The target is a putative pterin-4-alpha-carbinolamine dehydratase from the Terrabacteria group.

Target sequence: MALLTPEEIRARLTALPDWHLAADGIRKTYSFPDFRKAINFVNAVADIAEARQHHPEIAIRYNKVTLTSLSHDVGQVTERDLELAEQLEQIPL

Starting binder, the first template: MKIYRYRNDNRWFFFFEGDGKSLTEIIKFAVEFVEKKGIEVEEAEIFKDEDGKFYIIVYYDDEDAKQ

A model of the two together, with the target as the first chain:
Amino acid sequence: MALLTPEEIRARLTALPDWHLAADGIRKTYSFPDFRKAINFVNAVADIAEARQHHPEIAIRYNKVTLTSLSHDVGQVTERDLELAEQLEQIPL
Amino acid sequence: MKIYRYRNDNRWFFFFEGDGKSLTEIIKFAVEFVEKKGIEVEEAEIFKDEDGKFYIIVYYDDEDAKQ
Repeated sequence: MALLTPEEIRARLTALPDWHLAADGIRKTYSFPDFRKAINFVNAVADIAEARQHHPEIAIRYNKVTLTSLSHDVGQVTERDLELAEQLEQIPL
Repeated sequence: MKIYRYRNDNRWFFFFEGDGKSLTEIIKFAVEFVEKKGIEVEEAEIFKDEDGKFYIIVYYDDEDAKQ
């Protein structure tokens, strides 16, 4: 598996709206009209994560959902994290 | 599924330990649990440990626990 540099990751993130490189992975915060809508989104995220066998950390705060993805087996962001984010962006909002 | 209730620094939380459960299963369980208890969820965290086991932490208002 080829390791990605921070610059390569940031270049890939230009195609992923509002995803950014943080110290602990790639991250995006989603906002919804209410908590129920946020939970519906989390369920969709869970379905994709299970299908890909790659799971983000999920933090829910009322109407906001923060997703953070890191490849813990490697200790850094990899293609798997970027591919997960790409698929998550296809979830209808 | 194991469920624990803790208090830390004036915050109450439920801790869901998904023994052998998938991510979707533990989320369904936690959602059903908080709905049946009438808990207004303030914050939640969902994560996986090194052994692949899923956990959910649900934080709720201390005042809701007294009612």

Nothing here is measured: every structure and every effect on binding is a model's prediction.

The first mutant changes the binder's glutamate 40 to arginine, glutamate 42 to isoleucine, glutamate 43 to glutamine and phenylalanine 54 to tyrosine, and is predicted to be a far worse binder. In the template, Glu42 rests against target Tyr62, Phe54 lies against target His55, and Glu43 grazes target Ile60 and Arg61. The mutant cannot be placed reliably on the target, so the cause is unclear.

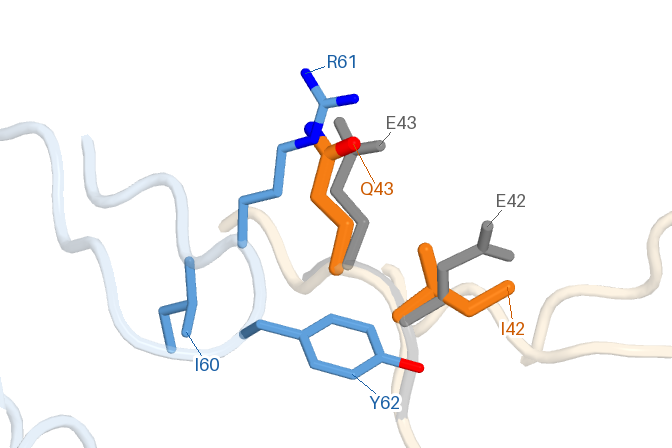
Glutamate 42 to isoleucine and glutamate 43 to glutamine, overlaid on the template's pose near target Ile60, Arg61 and Tyr62, with old side chains gray, new ones orange and target residues blue. Dashes in these pictures mark polar contacts in a single prediction; the text goes by what most predictions agree on, which may be fewer bonds.

For binding to the target, glutamate 40 to asparagine with isoleucine 46 to methionine is predicted to be harmful. Position 40 makes no lasting contact in either form. Binder Ile46, in strand 3, lies against target Ile58 and hydrogen-bonds to it through the backbone. Methionine keeps both contacts and also reaches target Val42 and Ile60, but in binder helix 1, Leu23 loses its packing on target Glu50, and Thr24 on target Ala46 and Asp47. The longer side chain may nudge that helix away.

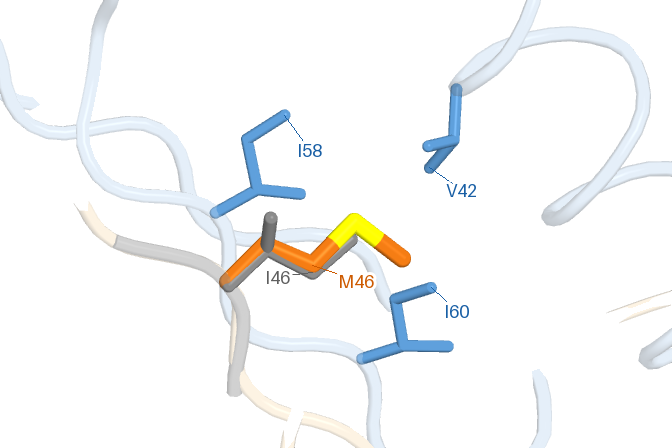
Isoleucine 46 to methionine, with target Val42, Ile58 and Ile60.

If glutamate 43 were changed to serine and phenylalanine 54 to methionine, predicted binding would be badly compromised. No dependable pose emerges. The mutations remove an acid near target Arg61 and the aromatic ring against target His55, and either loss could matter.

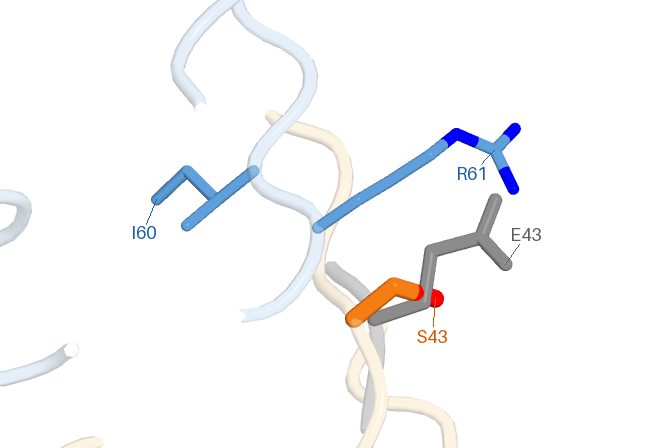
Glutamate 43 to serine, with target Ile60 and Arg61.

Glutamate 43 to glutamine, isoleucine 46 to proline and phenylalanine 54 to leucine give what is expected to be a much poorer binder. Its position on the target is uncertain. Proline is a natural suspect, since it lacks the amide hydrogen used in strand pairing and binder residue 46 pairs with target Ile58, but the other mutations may contribute.

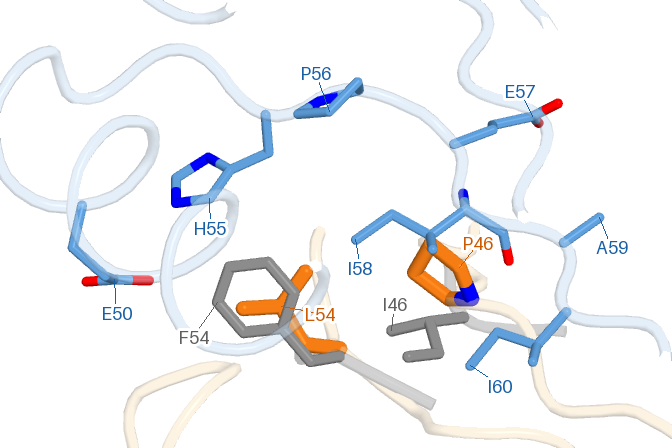
Isoleucine 46 to proline and phenylalanine 54 to leucine, overlaid on the template's pose beside target Glu50 and His55 through Ile60.

In the model, glutamate 45 to alanine with isoleucine 46 to threonine is very harmful to binding. No convincing complex forms. Binder Glu45 only brushes target Ile58, whereas Ile46 packs against it. Threonine keeps the branched shape but is smaller and polar, which probably suits this hydrophobic spot poorly.

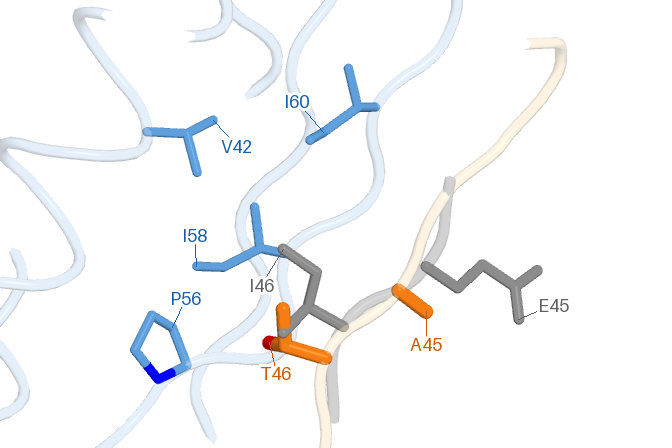
Glutamate 45 to alanine and isoleucine 46 to threonine, with target Val42, Pro56, Ile58 and Ile60.

With glutamate 45 to leucine alone, binding is expected to improve. Where glutamate hardly meets the target, leucine settles against target Glu57 and Ala59. It probably helps by covering nonpolar surface on the paired strand and removing a negative charge near Glu57. This mutant becomes the template.

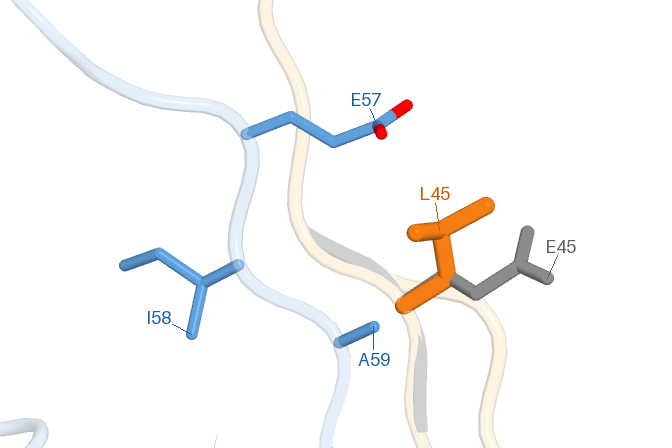
Glutamate 45 to leucine, with target Glu57, Ile58 and Ala59.

The mutant carrying alanine 44 to isoleucine and lysine 48 to leucine is predicted to be a worse binder. Binder residue 44 keeps its packing and backbone bond with target Ile60, while residue 48 trades a hydrogen bond to target His55 for nonpolar contact. Helix 1 gains contacts with target Ile39, Val42 and Ile58, but binder Thr24 leaves target Ala46, binder Val41 leaves target Phe35, and binder Glu42 loses a backbone bond to target Tyr62. Neither mutation can be singled out, and the Leu45 template stays.

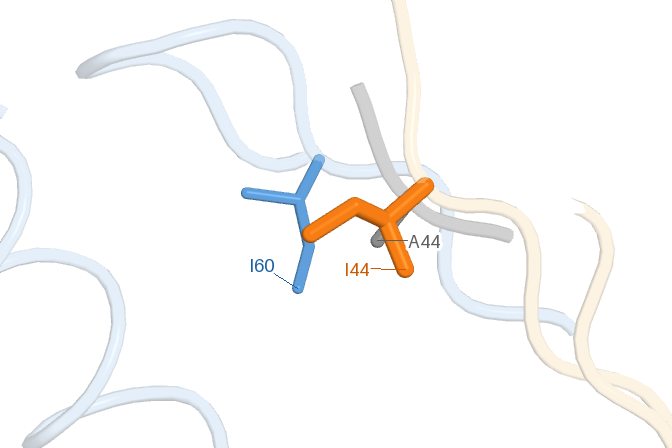
Alanine 44 to isoleucine, with target Ile60.

For binding, serine 22 to proline with lysine 48 to leucine is computed to be highly damaging. Binder residue 22, in the loop before helix 1, only skims target Glu50 in either form. Leu48 gives up the hydrogen bond to target His55 and scarcely reaches it. Binder Leu23 also leaves His55, and the backbone bond between binder Glu42 and target Tyr62 disappears.

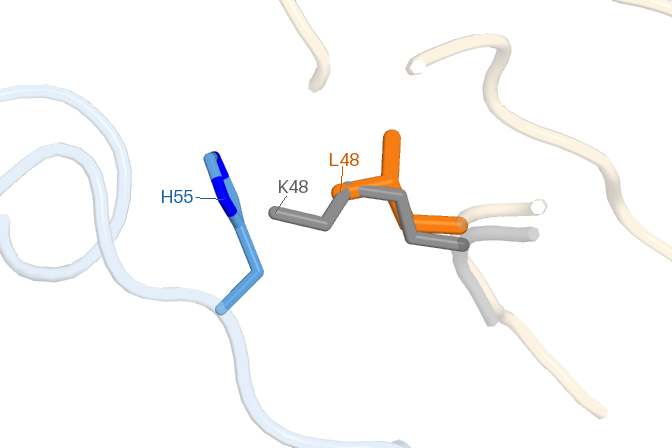
Lysine 48 to leucine, with target His55.

If only serine 22 to proline were made, modelled binding would be compromised. The glancing contact with target Glu50 remains, but binder Leu23 comes off target His55 and binder Leu45 off target Glu57. A stiffer loop may shift the start of the helix. The drop is smaller than in the previous mutant, suggesting that Leu48 adds harm of its own there.

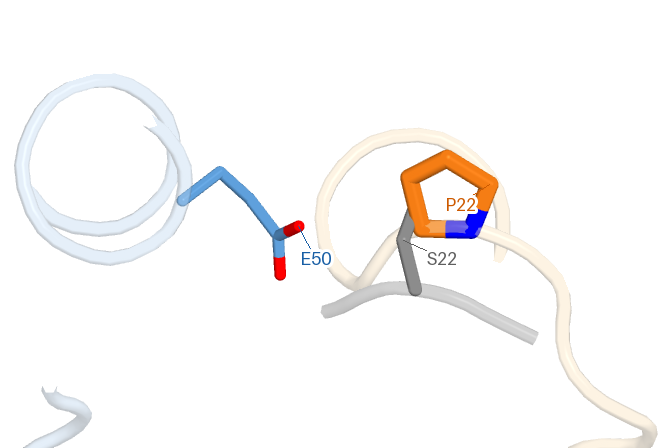
Serine 22 to proline, with target Glu50.

Tryptophan 12 to alanine, phenylalanine 13 to leucine and alanine 44 to isoleucine yield a better predicted binder. Positions 12 and 13, in strand 2, have no stable target contact before or after. Ile44 keeps the interactions with target Ile60 and extends to target Phe35, and binder Val31 meets target Ile39. The contacts of binder Thr24 with target Ala46, Val41 with target Phe35 and Glu42 with the backbone of target Tyr62 are lost, just as in the earlier Ile44 mutant. Reaching Phe35 may help, but Ile44 has now fared both ways with different partners. All three mutations enter the template.

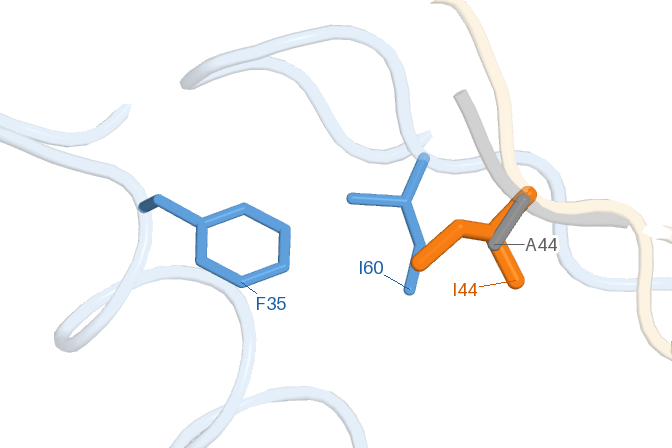
Alanine 44 to isoleucine, with target Phe35 and Ile60.

Phenylalanine 54 to glutamine is predicted to be harmful to binding. This strand 4 residue stops packing against target His55 and instead hydrogen-bonds to target Glu50, while binder Glu43 gains a salt bridge to target Arg61. These polar gains apparently do not replace a ring lying against histidine, so Phe54 stays.

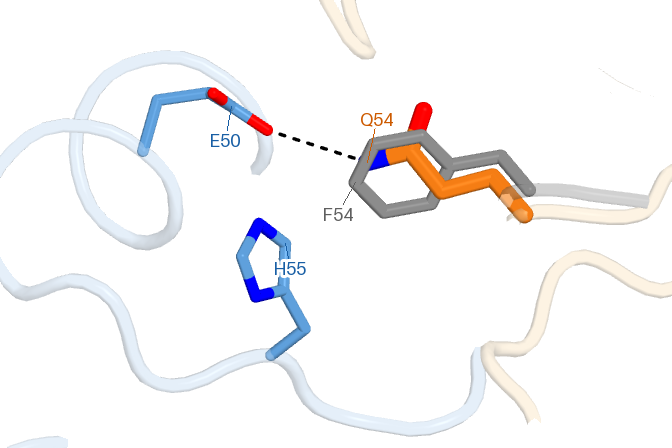
Phenylalanine 54 to glutamine, with target Glu50 and His55.

If phenylalanine 29 to valine, valine 31 to glutamine, valine 34 to methionine and aspartate 49 to asparagine were made together, binding would be expected to improve. Of these, only residue 31, in helix 1, steadily touches the target. Glutamine still lies against target Ile39, and its amide adds a hydrogen bond to target Asn43. Binder Thr24 regains target Ala46, although binder Glu35 loses a salt bridge to target Arg36 and binder Lys48 its bond to target His55. Gln31 is a plausible but unisolated contributor. All four are carried forward.

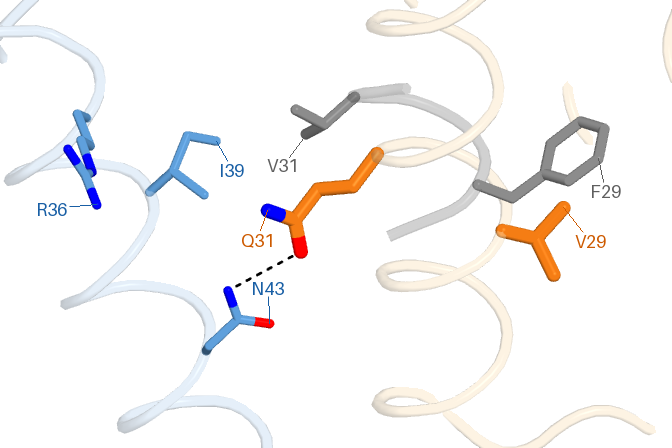
Valine 31 to glutamine and phenylalanine 29 to valine, with target Arg36, Ile39 and Asn43.

A mutant with leucine 23 to glutamate, threonine 24 to glutamine, isoleucine 44 to methionine and isoleucine 46 to methionine is predicted to bind far worse. It has no trustworthy pose. In the template, Leu23 sits against target Ala46 and His55, Thr24 against target Ala46 and Asp47, and the isoleucines anchor strand 3. Glu23 would put a negative charge in a packing site close to target Glu50, one of several possible causes.

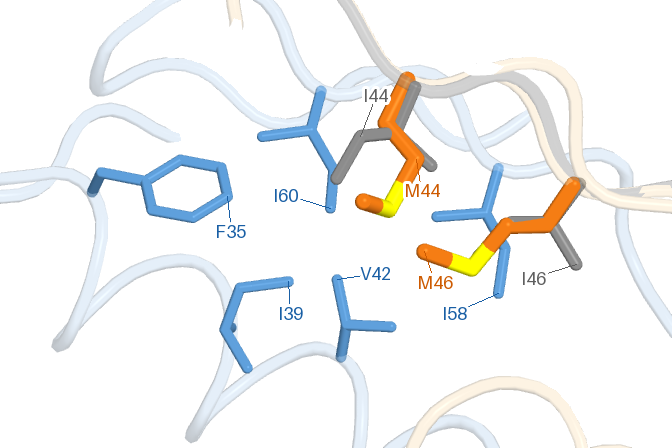
Isoleucine 44 to methionine and isoleucine 46 to methionine, with target Phe35, Ile39, Val42, Ile58 and Ile60.

For predicted binding, serine 22 to proline with phenylalanine 54 to proline is severely harmful. Ser22 touches target Glu50 in this template and Phe54 covers target His55, but neither proline holds a contact. Binder Leu23 slips from His55 toward Glu50, and binder Gln31 loses its bond to target Asn43. New packing of binder Lys48 on His55 does not appear to compensate. Proline may also distort strand 4.

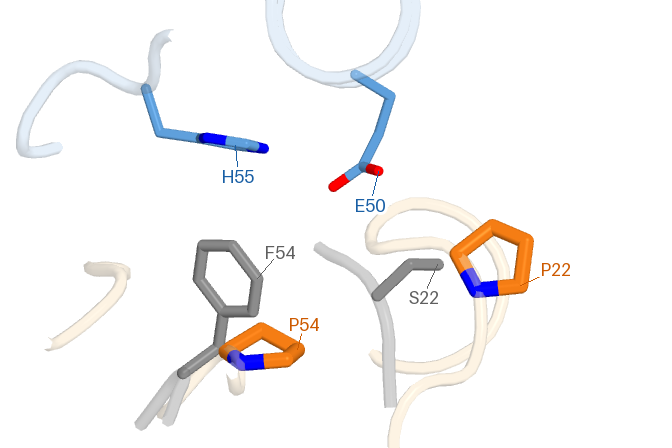
Serine 22 to proline and phenylalanine 54 to proline, with target Glu50 and His55.

Were serine 22 changed to valine, leucine 23 to tyrosine, isoleucine 27 to threonine and glutamate 42 to asparagine, computed binding would suffer greatly. The complex is too uncertain to read. Tyrosine may be too bulky for the space Leu23 fills by target Ala46 and His55, and threonine brings a hydroxyl to where Ile27 lightly touches target Val42, Asn43 and Ala46.

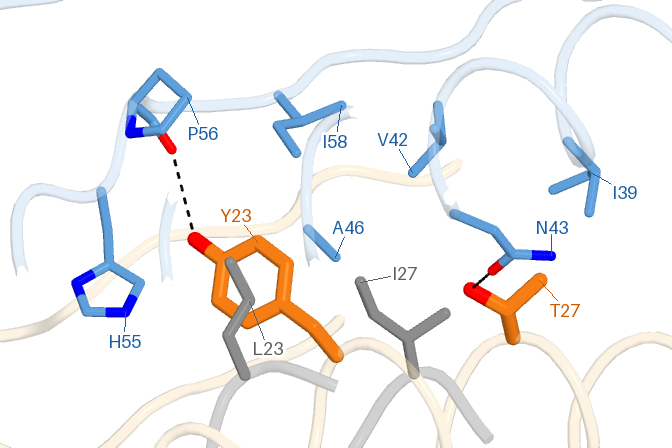
Leucine 23 to tyrosine and isoleucine 27 to threonine, with target Ile39, Val42, Asn43, Ala46, His55, Pro56 and Ile58.

Leucine 23 to methionine with glutamine 31 to aspartate makes what is predicted to be a better binder. Met23 loses leucine's backbone bond to target Glu50 but keeps target Ala46 and His55 and reaches target Ile58, as suits a flexible nonpolar chain. Asp31 exchanges target Ile39 and Asn43 for a salt bridge to target Arg36. Binder Glu35 also pairs with Arg36, binder Glu43 pairs with target Arg61, and binder Thr24 leaves Ala46 while gaining a hydrogen bond to target Asp47. Deeper packing and charge pairing may both help, and both mutations join the template.

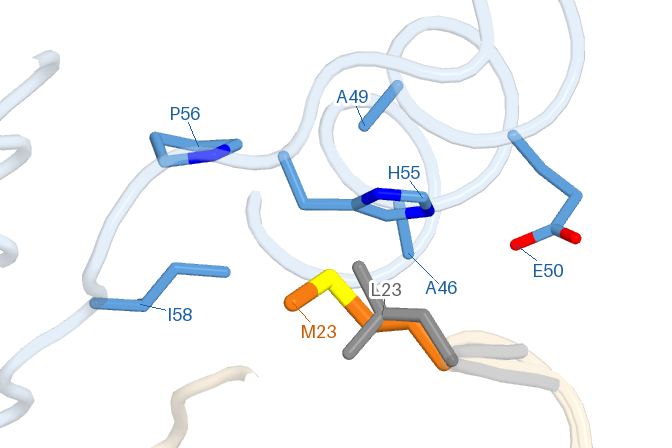
Leucine 23 to methionine, with target Ala46, Ala49, Glu50, His55, Pro56 and Ile58.

In modelled binding, glutamate 43 to glutamine, leucine 45 to methionine, phenylalanine 47 to leucine and phenylalanine 54 to isoleucine are together harmful. Gln43 makes only a hydrogen bond to target Arg61 in place of the salt bridge, and Ile54 hardly reaches target His55. Met45 touches target Glu57 as well as Ala59, while residue 47 remains marginal. Binder Met23 picks up target Glu50 and binder Lys48 picks up His55, but the lost charge and ring probably count for more.

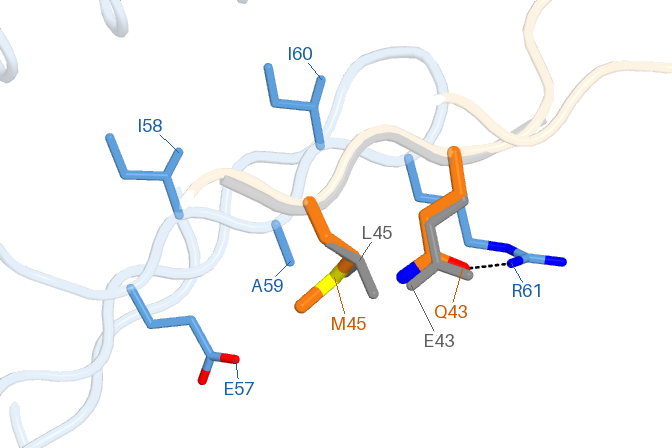
Glutamate 43 to glutamine and leucine 45 to methionine, with target Glu57 through Arg61.

If isoleucine 27 to lysine, glutamate 42 to leucine, phenylalanine 47 to tyrosine and lysine 48 to tyrosine were made, predicted binding would be heavily compromised. No reliable pose is found. All four positions touch the target only lightly in the template, so their contacts do not explain the drop, though Lys27 would bring a charge close to target Val42 and Ala46.

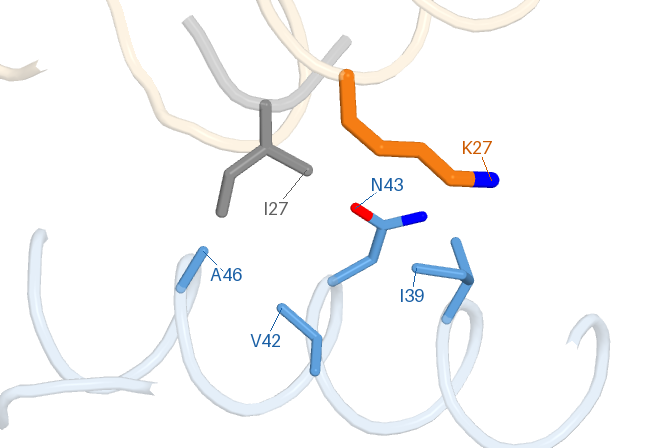
Isoleucine 27 to lysine, with target Ile39, Val42, Asn43 and Ala46.

The best design overall is the template containing Met23 and Asp31, which has a confidently modelled interface and is predicted to bind far better than the starting binder.

Final sequence: MKIYRYRNDNRALFFFEGDGKSMTEIIKVADEFMEKKGIEVEEILIFKNEDGKFYIIVYYDDEDAKQ

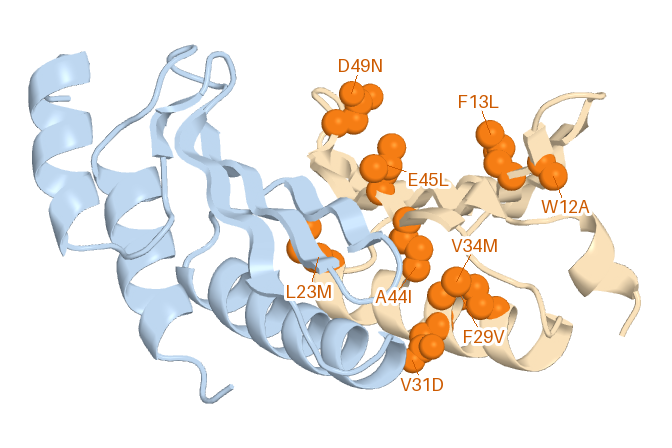
The whole final complex, with the target pale blue, the binder pale orange and side chains that differ from the start as orange spheres.

The predictions favor a binder whose strand 3 pairs with the target's strand, with backbone bonds from binder residues 44 and 46 to target Ile60 and Ile58. Nonpolar side chains suit this stretch: isoleucine at 44 reaching target Phe35, leucine at 45 over target Ala59, and isoleucine at 46 against target Ile58. Around target His55, they favor phenylalanine at binder position 54 and a flexible nonpolar residue such as methionine at 23, with Ser22 by target Glu50 and Thr24 bonding to target Asp47. Acids suit the target's arginines, with binder Asp31 and Glu35 at Arg36 and binder Glu43 at Arg61.

The clearest things to avoid, each predicted to weaken binding on its own, are proline at binder position 22 and glutamine at 54. On the weaker evidence of combined mutations, the predictions also disfavor replacing Ile46, Glu43 or Lys48, any of the other substitutes tried for Phe54, a charged or bulky residue at 23, and a polar or charged one at 27.